# Shaping a nanobody against Orientia ribosomal protein uL5

The target was large ribosomal subunit protein uL5 from Orientia: MALSFEELSFKEIKEKERQELQKKFGYSNNHQTPRIKKIVVTMCVGDAVVDSKIIYYVKKCMAMITGQEPGLIKAKKSIAAFKLRKGMPIACKVTLRKKRAEDFIRRLVFEVFPRIKDFKGFSIKSFDREGNFSFGIKDIRVFIEIEDEQKKKDVIDKEIGIGIHIHTSTKSLLKAKALLKMRDIPFYD

The starting binder was a nanobody of 123 residues: EVQLLESGGGEVQPGGSLRLSCAASGFTFSNYFMSWYRQAPGKQREWVSVIGRGGSTEYAESVKGRFTISRDNAKNTLYLQMSSLRAEDTAVYYCAKAKGPFTTIYAENVDYWGQGTLVTVKP

Folding the sequences together gives this model.
Amino acid sequence: MALSFEELSFKEIKEKERQELQKKFGYSNNHQTPRIKKIVVTMCVGDAVVDSKIIYYVKKCMAMITGQEPGLIKAKKSIAAFKLRKGMPIACKVTLRKKRAEDFIRRLVFEVFPRIKDFKGFSIKSFDREGNFSFGIKDIRVFIEIEDEQKKKDVIDKEIGIGIHIHTSTKSLLKAKALLKMRDIPFYD
Amino acid sequence: EVQLLESGGGEVQPGGSLRLSCAASGFTFSNYFMSWYRQAPGKQREWVSVIGRGGSTEYAESVKGRFTISRDNAKNTLYLQMSSLRAEDTAVYYCAKAKGPFTTIYAENVDYWGQGTLVTVKP
């Protein structure tokens, strides 16, 4: 493929920086290019009162969303103000790695993000100091399979959210953002 | 002014191949998801394929394995390589530009449409 002259814009300058970083890492001895280490997906039951039907439904939803059986997270302490008892399941969690993590990102980009109402994309505020990227989706019905499942279950008519935490191999926000842009995560800048 | 001009349509026998092109102007082509849609006579316009600004691609199940979407950002051109064509692929094919940083799998995220190019697969 022959390179052509192009007028560089601000966004093209960022893309050129991404290409240069990848070239640098690809030619550097033993330097590792930035990569996605894992994706941690969490769903909280969140309420001070937990119905056993809700936690099992949430577990089922997580399995449908991620394609992987989730683990339960249990309360470590009893907190009377929130009606929580030690050992009560309060959330479920899945850790996705390798192909499953990549497949999940593709689902987010192509199927989920376009369905989120009033969403304009992400900003750099979603990154932490470690270069990890975290966000929440307020309503899991943006996953098509969940929308159909909720129509079948009249007893669970609640907005259920999901937390998504993408862990990267770099602490550099420049490299981490470049990595996620290569996966077409929608940044509005 | 945004313009999307499709070309490369025509008649082809079943099992044949065609390559569609979409010349884009009036915007920074490299910044947007671009898609192909198609509309068969008497049917609704349907999504065919999408390519992201980072190069990620996805395909409608009906064309997966037979169609290949690509883009040349230096030439501001979107391509659709179609192979193993079938009678049900007969349609007007449209180039589509995203509103923002999102995929164009859903038509409500499409900002601009091309005029379309007709592909006819003879029975």

The site combined helices and loops. It offered nonpolar surface at target Val109, Phe110, Pro114, Phe119 and Pro186, alongside the charged Arg106, Arg115, Lys181 and Asp184. The nanobody's CDR1 and CDR2 loops lay around target Phe110 and Asp184, while CDR3 reached toward Pro114 and Phe119.

Every structure and binding outcome here was computed, not measured. Residues are numbered sequentially along each chain, without an antibody numbering scheme. Each round changed the best binder so far, the incumbent, and was judged against it.

## 1. Tyr106→Leu and Asn109→Asp

Together, Tyr106→Leu and Asn109→Asp were predicted to diminish binding. In CDR3, binder Tyr106 had rested against target Pro114 and Arg115, while binder Asn109 only grazed Pro114. The variant could not be placed reliably, and this round could not separate the loss of a ring from the arrival of a charge.

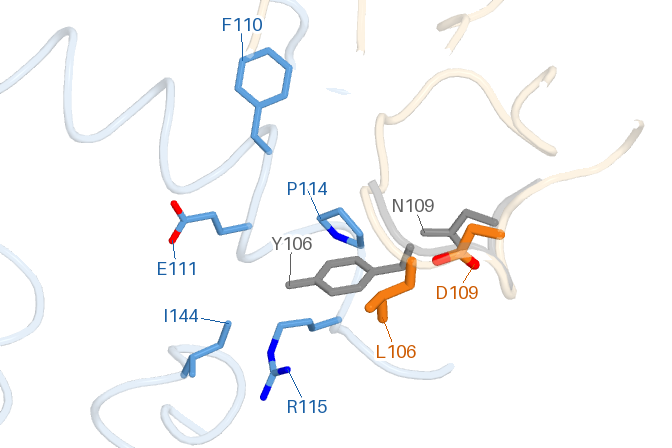
Tyr106→Leu and Asn109→Asp are overlaid on the earlier pose, with old side chains gray, new ones orange, and target residues, including Pro114 and Arg115, blue. The close-ups each come from a single predicted structure, whose polar contacts are dashed; the text follows the consensus of the predictions, so the two can differ.

## 2. Gly52→Pro and Tyr106→Phe

A variant with Gly52→Pro and Tyr106→Phe was predicted to bind far more weakly, and its pose was uncertain. Binder Gly52 had brushed target Asp184 from CDR2. Proline restricts the backbone and may have distorted that loop, whereas phenylalanine merely removed a hydroxyl near target Pro114 and Arg115. Neither change was tested alone, however.

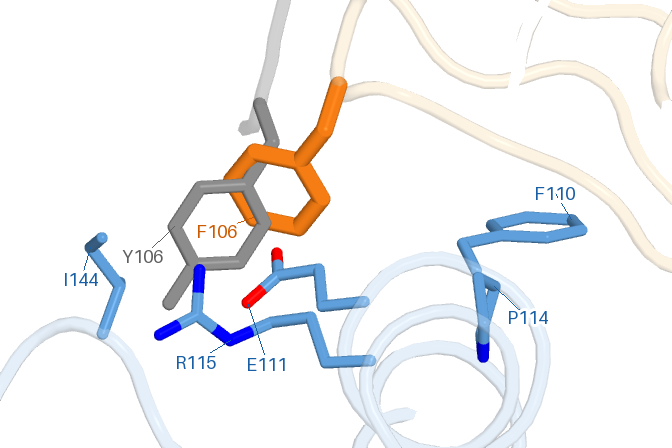
Tyr106→Phe is shown beside target Pro114 and Arg115.

## 3. Tyr106→Val

On its own, Tyr106→Val was predicted to diminish binding. No dependable pose emerged, but valine is short and branches close to the backbone, so it plausibly could not reach the surface that tyrosine had covered on target Pro114 and Arg115.

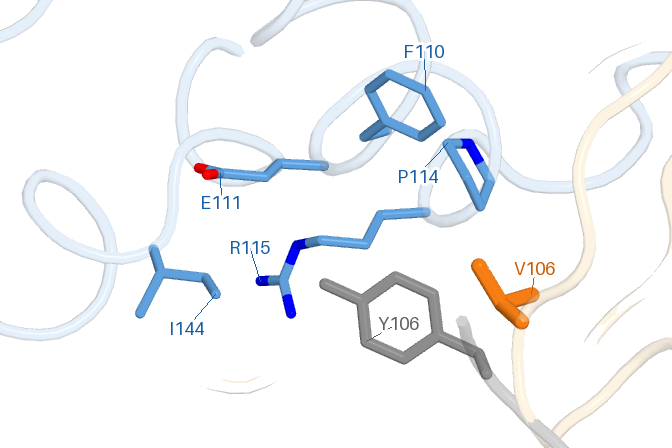
Tyr106→Val is laid onto the earlier pose near target Glu111, Pro114 and Arg115.

## 4. Ile105→Leu and Tyr106→Gly

Weaker binding was predicted for Ile105→Leu with Tyr106→Gly. These CDR3 neighbours had covered a helical stretch of the target, isoleucine on Phe110 and tyrosine on Pro114 and Arg115. Reshaping one side chain and deleting the other probably thinned that cover, though there was no trustworthy pose to confirm it.

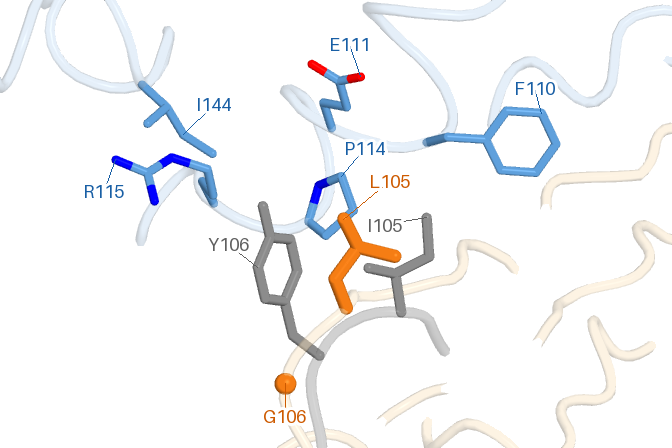
Ile105→Leu and Tyr106→Gly appear on the earlier pose with target Phe110, Pro114 and Arg115.

## 5. Gly52→Tyr and Thr57→Trp

The pair Gly52→Tyr and Thr57→Trp was predicted to diminish binding sharply. Binder Gly52 had sat near target Asp184, and the backbone of binder Thr57 had hydrogen-bonded to target Arg106. The variant found no convincing placement. Large aromatic groups may have crowded CDR2, with either or both responsible.

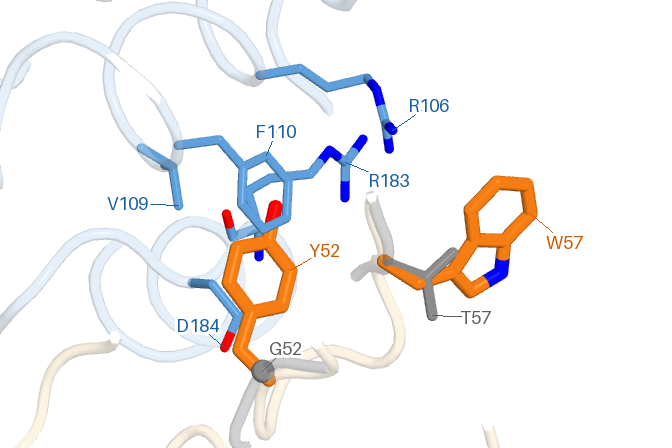
Gly52→Tyr and Thr57→Trp are superimposed on the earlier pose near target Arg106, Phe110 and Asp184.

## 6. Phe33→Pro and Tyr106→Gly

With Phe33→Pro and Tyr106→Gly, the nanobody was predicted to bind more weakly. Binder Phe33, in CDR1, had lain against target Val109, Phe110 and Asp184, so this round removed that ring as well as the one over target Pro114. Both changes also altered backbone flexibility, and without a reliable pose the cause stayed open.

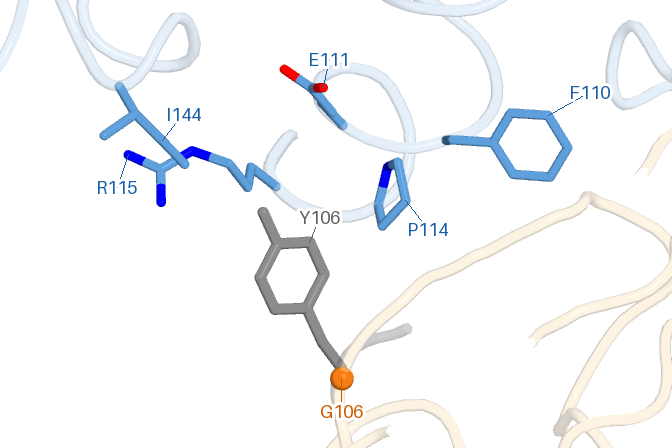
Tyr106→Gly is placed on the earlier pose beside target Pro114 and Arg115.

## 7. Tyr106→Leu

Tyr106→Leu alone was predicted to leave binding about the same, and it was not adopted. Leucine kept the contact with target Pro114 and gave up Arg115. Set beside valine, this suggested that enough nonpolar reach toward the proline mattered more than an aromatic ring. It also pointed to Asn109→Asp, alone or in combination, as the liability in round 1.

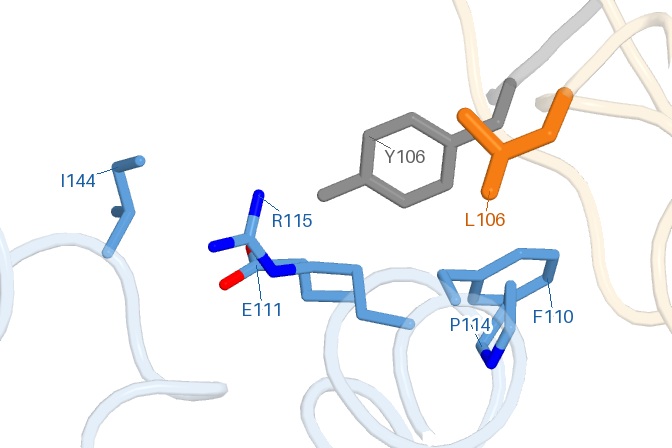
Tyr106→Leu is shown with target Phe110, Pro114 and Arg115.

## 8. Asn109→Phe

The change Asn109→Phe was predicted to diminish binding. Binder Asn109 had made only glancing contact with target Pro114, and the variant's position was unresolved, so the contacts did not explain the result. Taken with round 1, it hinted that asparagine helped maintain the shape of CDR3.

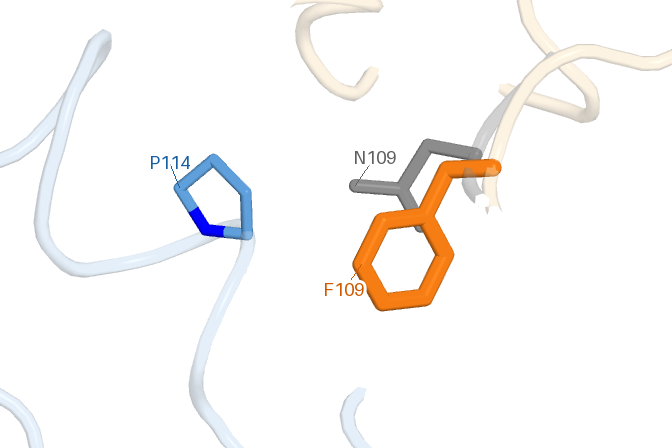
Asn109→Phe is overlaid on the earlier pose next to target Pro114.

## 9. Phe33→Asp

Predicted binding was essentially unchanged by Phe33→Asp, and the starting design remained the incumbent. The ring's packing on target Val109, Phe110 and Asp184 gave way to a negative charge close to Asp184, normally an unfavorable pairing.

Elsewhere, binder Ser56 gained a hydrogen bond to the backbone of target Arg183, while binder Thr57, Phe102 and Thr103 lost contacts with target Arg106, Phe113 and Pro114, respectively. The contacts did not readily explain so neutral an outcome, but the ring appeared dispensable.

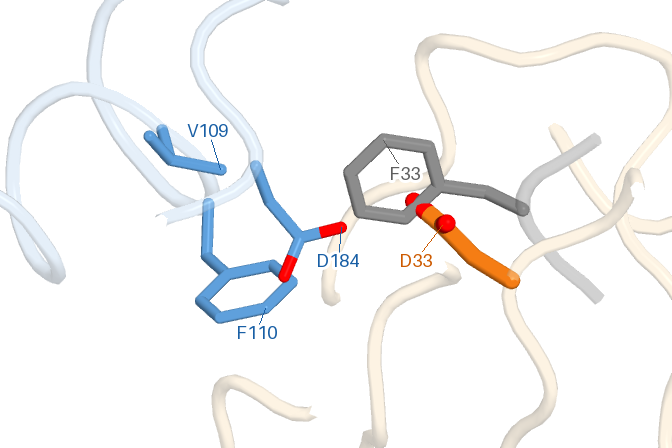
Phe33→Asp is shown among target Val109, Phe110 and Asp184.

## 10. Ser56→Gln

Much weaker binding was predicted after Ser56→Gln. In CDR2, serine had nestled against target Phe110 and Asp184, hydrogen-bonding to the aspartate through both backbone and side chain. Glutamine can form hydrogen bonds too, but its amide sits farther out and may have overshot this close partner. No reliable pose was available to check that.

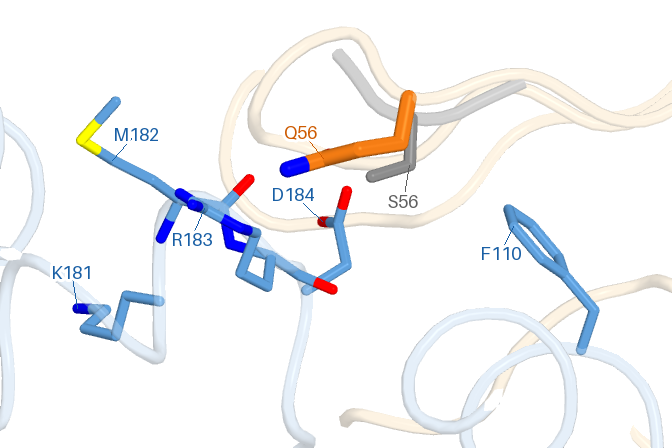
Ser56→Gln is laid onto the earlier pose near target Phe110, Arg183 and Asp184.

## 11. Thr103→Trp

The Thr103→Trp variant was predicted to bind more weakly and had no well-defined placement. Binder Thr103, in CDR3, had fitted against target Phe110 and Pro114. Although that surface is nonpolar, tryptophan was probably too bulky for a spot that suited threonine's compact, partly nonpolar side chain.

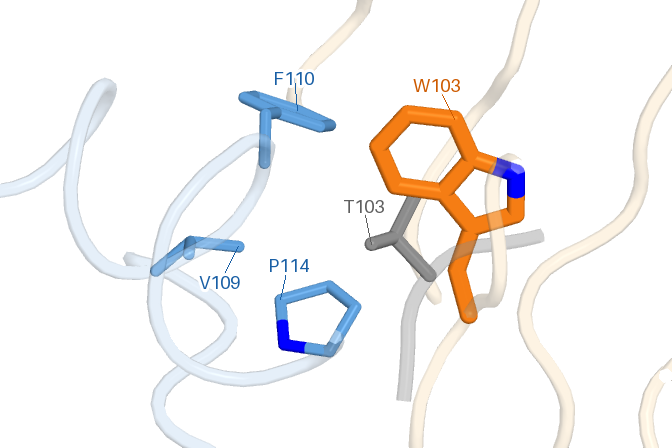
Thr103→Trp appears on the earlier pose with target Val109, Phe110 and Pro114.

## 12. Gly54→His

Gly54→His was predicted to boost binding, and the variant became the incumbent. Glycine had offered only a backbone hydrogen bond to target Asp184. Histidine preserved it and added packing against target Lys181, Met182 and Asp184, apparently using surface that CDR2 had left uncovered. Over in CDR3, binder Phe102 gained contact with target Pro114, and binder Ile105 with target Glu111.

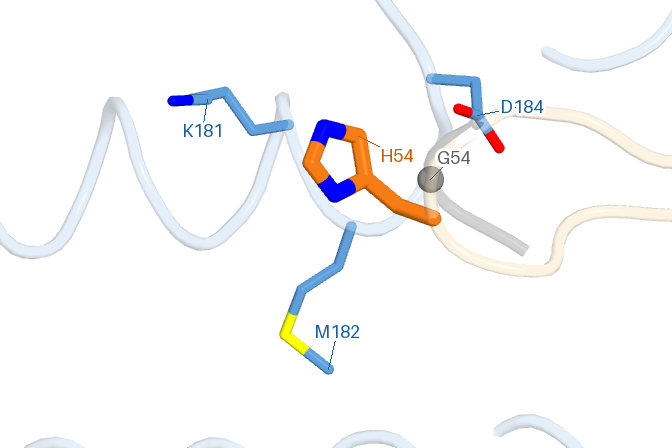
Gly54→His is shown by target Lys181, Met182 and Asp184, with the old binder laid onto the new pose.

## 13. Ser56→Asn and Phe102→Ile

Adding Ser56→Asn and Phe102→Ile gave a design predicted to bind more tightly, and both were carried forward. Asparagine kept serine's interactions with target Phe110 and Asp184, while also leaning on Arg183 and hydrogen-bonding to the backbone of Met182. One methylene shorter than glutamine, it may have held its amide at a more suitable distance.

In CDR3, phenylalanine had been touching target Phe113, Pro114 and Phe119, and isoleucine exchanged Phe113 for Pro186. The pose shifted, bringing binder Pro101 onto target Pro186, while binder Phe33 left target Phe110 and binder Ile105 left target Glu111. The gain could not be assigned to either change alone.

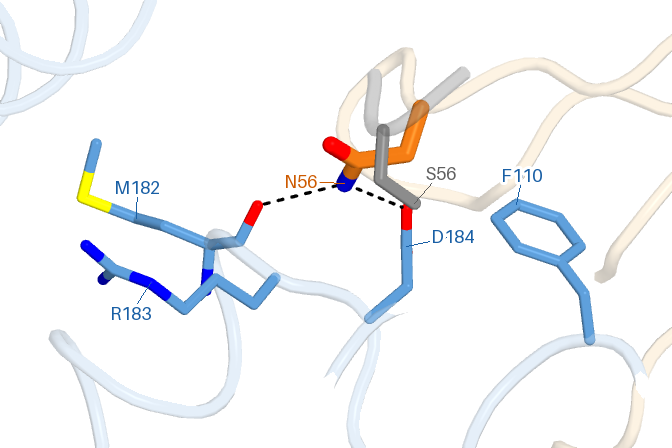
Ser56→Asn is shown with target Phe110, Met182, Arg183 and Asp184.

## 14. Val50→Met

Val50→Met was predicted to diminish binding greatly. In CDR2, binder Val50 had pressed against target Phe110, a ring it shared with several other binder residues. Methionine is also nonpolar, but longer and more flexible, and may have upset that close fit. The variant's pose was too uncertain to tell.

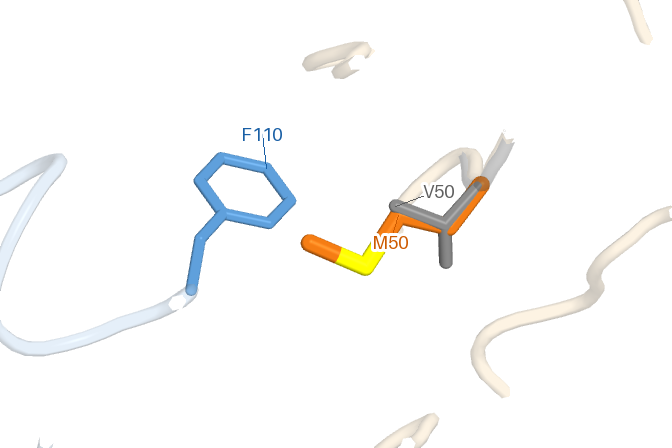
Val50→Met is superimposed on the earlier pose beside target Phe110.

## 15. Asn56→Arg and Tyr106→Asn

Carrying Asn56→Arg and Tyr106→Asn, the nanobody was predicted to bind far more weakly, with no credible pose. Binder Asn56 had hydrogen-bonded to target Met182 and Asp184. Arginine complements aspartate in charge but, like glutamine, was perhaps too long. The other change put a short polar group where tyrosine had covered target Pro114 and Arg115, so either could have contributed.

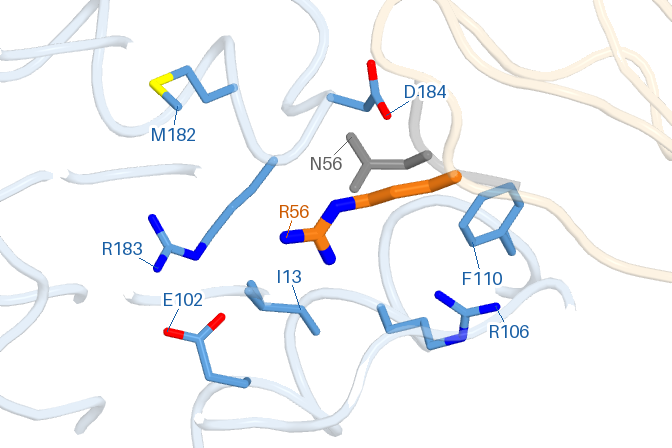
Asn56→Arg is shown amid target Arg106, Phe110, Met182, Arg183 and Asp184.

## 16. Thr103→Asn

The prediction for Thr103→Asn was diminished binding. Threonine had packed against target Phe110 and Pro114, whereas asparagine, in a shifted pose, only skimmed Pro114. With the tryptophan result, this suggested that the position needed both modest size and some nonpolar surface, which threonine's methyl group supplied.

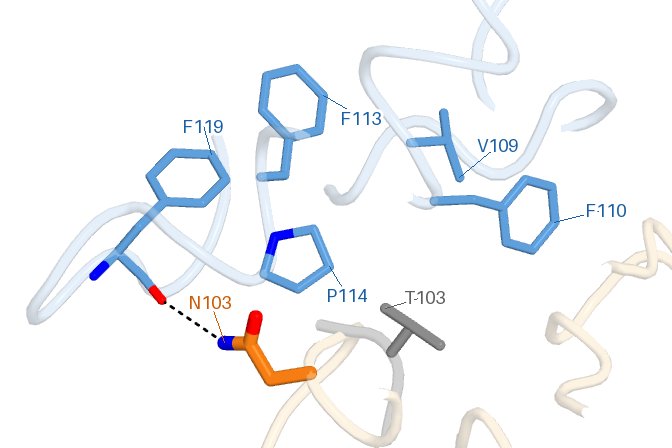
Thr103→Asn is shown near target Phe110, Phe113 and Pro114.

## 17. His54→Lys and Thr103→Asp

A large drop in binding was predicted for His54→Lys with Thr103→Asp. Binder His54 had lain against target Lys181 and Met182 and hydrogen-bonded to the backbone of Lys181. The changes would bring a positive charge near that lysine and a negative charge against nonpolar target Phe110 and Pro114. Both were plausible penalties, but the variant could not be positioned reliably and their shares remained unknown.

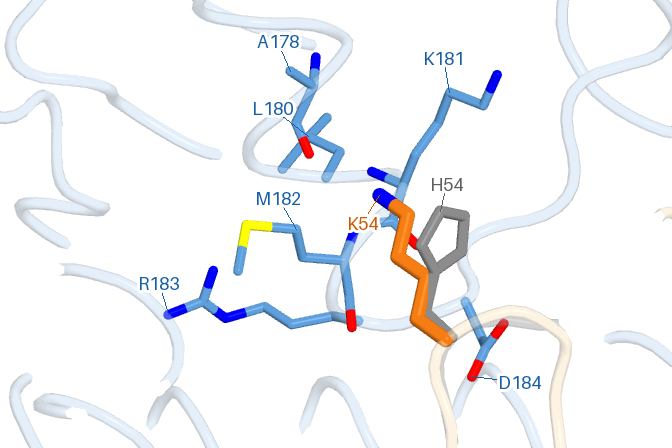
His54→Lys is overlaid on the earlier pose near target Lys181, Met182 and Asp184.

## 18. Arg53→Ser

Arg53→Ser was predicted to boost binding and was kept. In the incumbent, this CDR2 arginine had engaged target Asp184 only through its own backbone. Serine retained that hydrogen bond and brought its hydroxyl to the aspartate as well. The pose shifted, and the side chain of binder His54 also bonded to Asp184. A small donor seemingly let the loop settle around the carboxylate, with which arginine had formed no salt bridge.

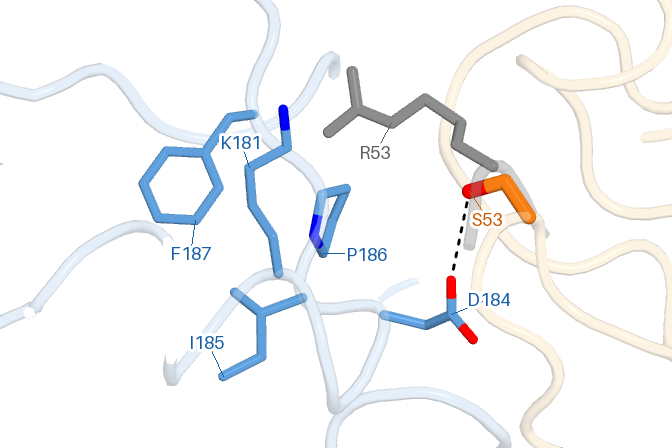
Arg53→Ser is shown with target Lys181, Asp184 and Phe187.

## What the predictions favor

The best design came from round 18 and carried Arg53→Ser, Gly54→His, Ser56→Asn and Phe102→Ile: EVQLLESGGGEVQPGGSLRLSCAASGFTFSNYFMSWYRQAPGKQREWVSVIGSHGNTEYAESVKGRFTISRDNAKNTLYLQMSSLRAEDTAVYYCAKAKGPITTIYAENVDYWGQGTLVTVKP

It was predicted to bind far more tightly than the starting nanobody, although confidence in its modelled interface was moderate.

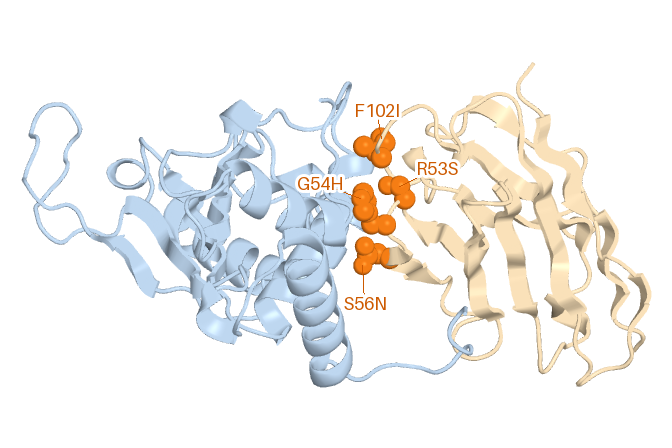
The whole final complex is shown with the target pale blue, the binder pale orange, and side chains that differ from the start as orange spheres.

Around target Asp184, the predictions favored CDR2 side chains that hydrogen-bond at close range: serine at binder position 53, histidine at 54 and asparagine at 56. The latter two also engaged the target backbone at Lys181 and Met182. Nearby, binder Glu58, never varied, formed a salt bridge with target Arg106.

Across target Phe110, Pro114, Phe119 and Pro186, they favored closely fitted, largely nonpolar side chains: binder Val50, Pro101, Ile102, Thr103 and Ile105. Of these, Pro101 was never varied and Ile102 was tested only alongside Asn56. Binder position 106 accepted tyrosine or leucine, each able to reach target Pro114, and position 33 tolerated aspartate.

The predictions argued against long side chains at binder positions 50 and 56, bulk or added polarity at 103, short residues at 106, and replacing Asn109. Substituting binder Gly52 or adding charge at 54 also looked risky, though that evidence came only from paired changes. Overall, this target favored close hydrogen-bond donors around its aspartate and a snug fit over the neighbouring nonpolar patch.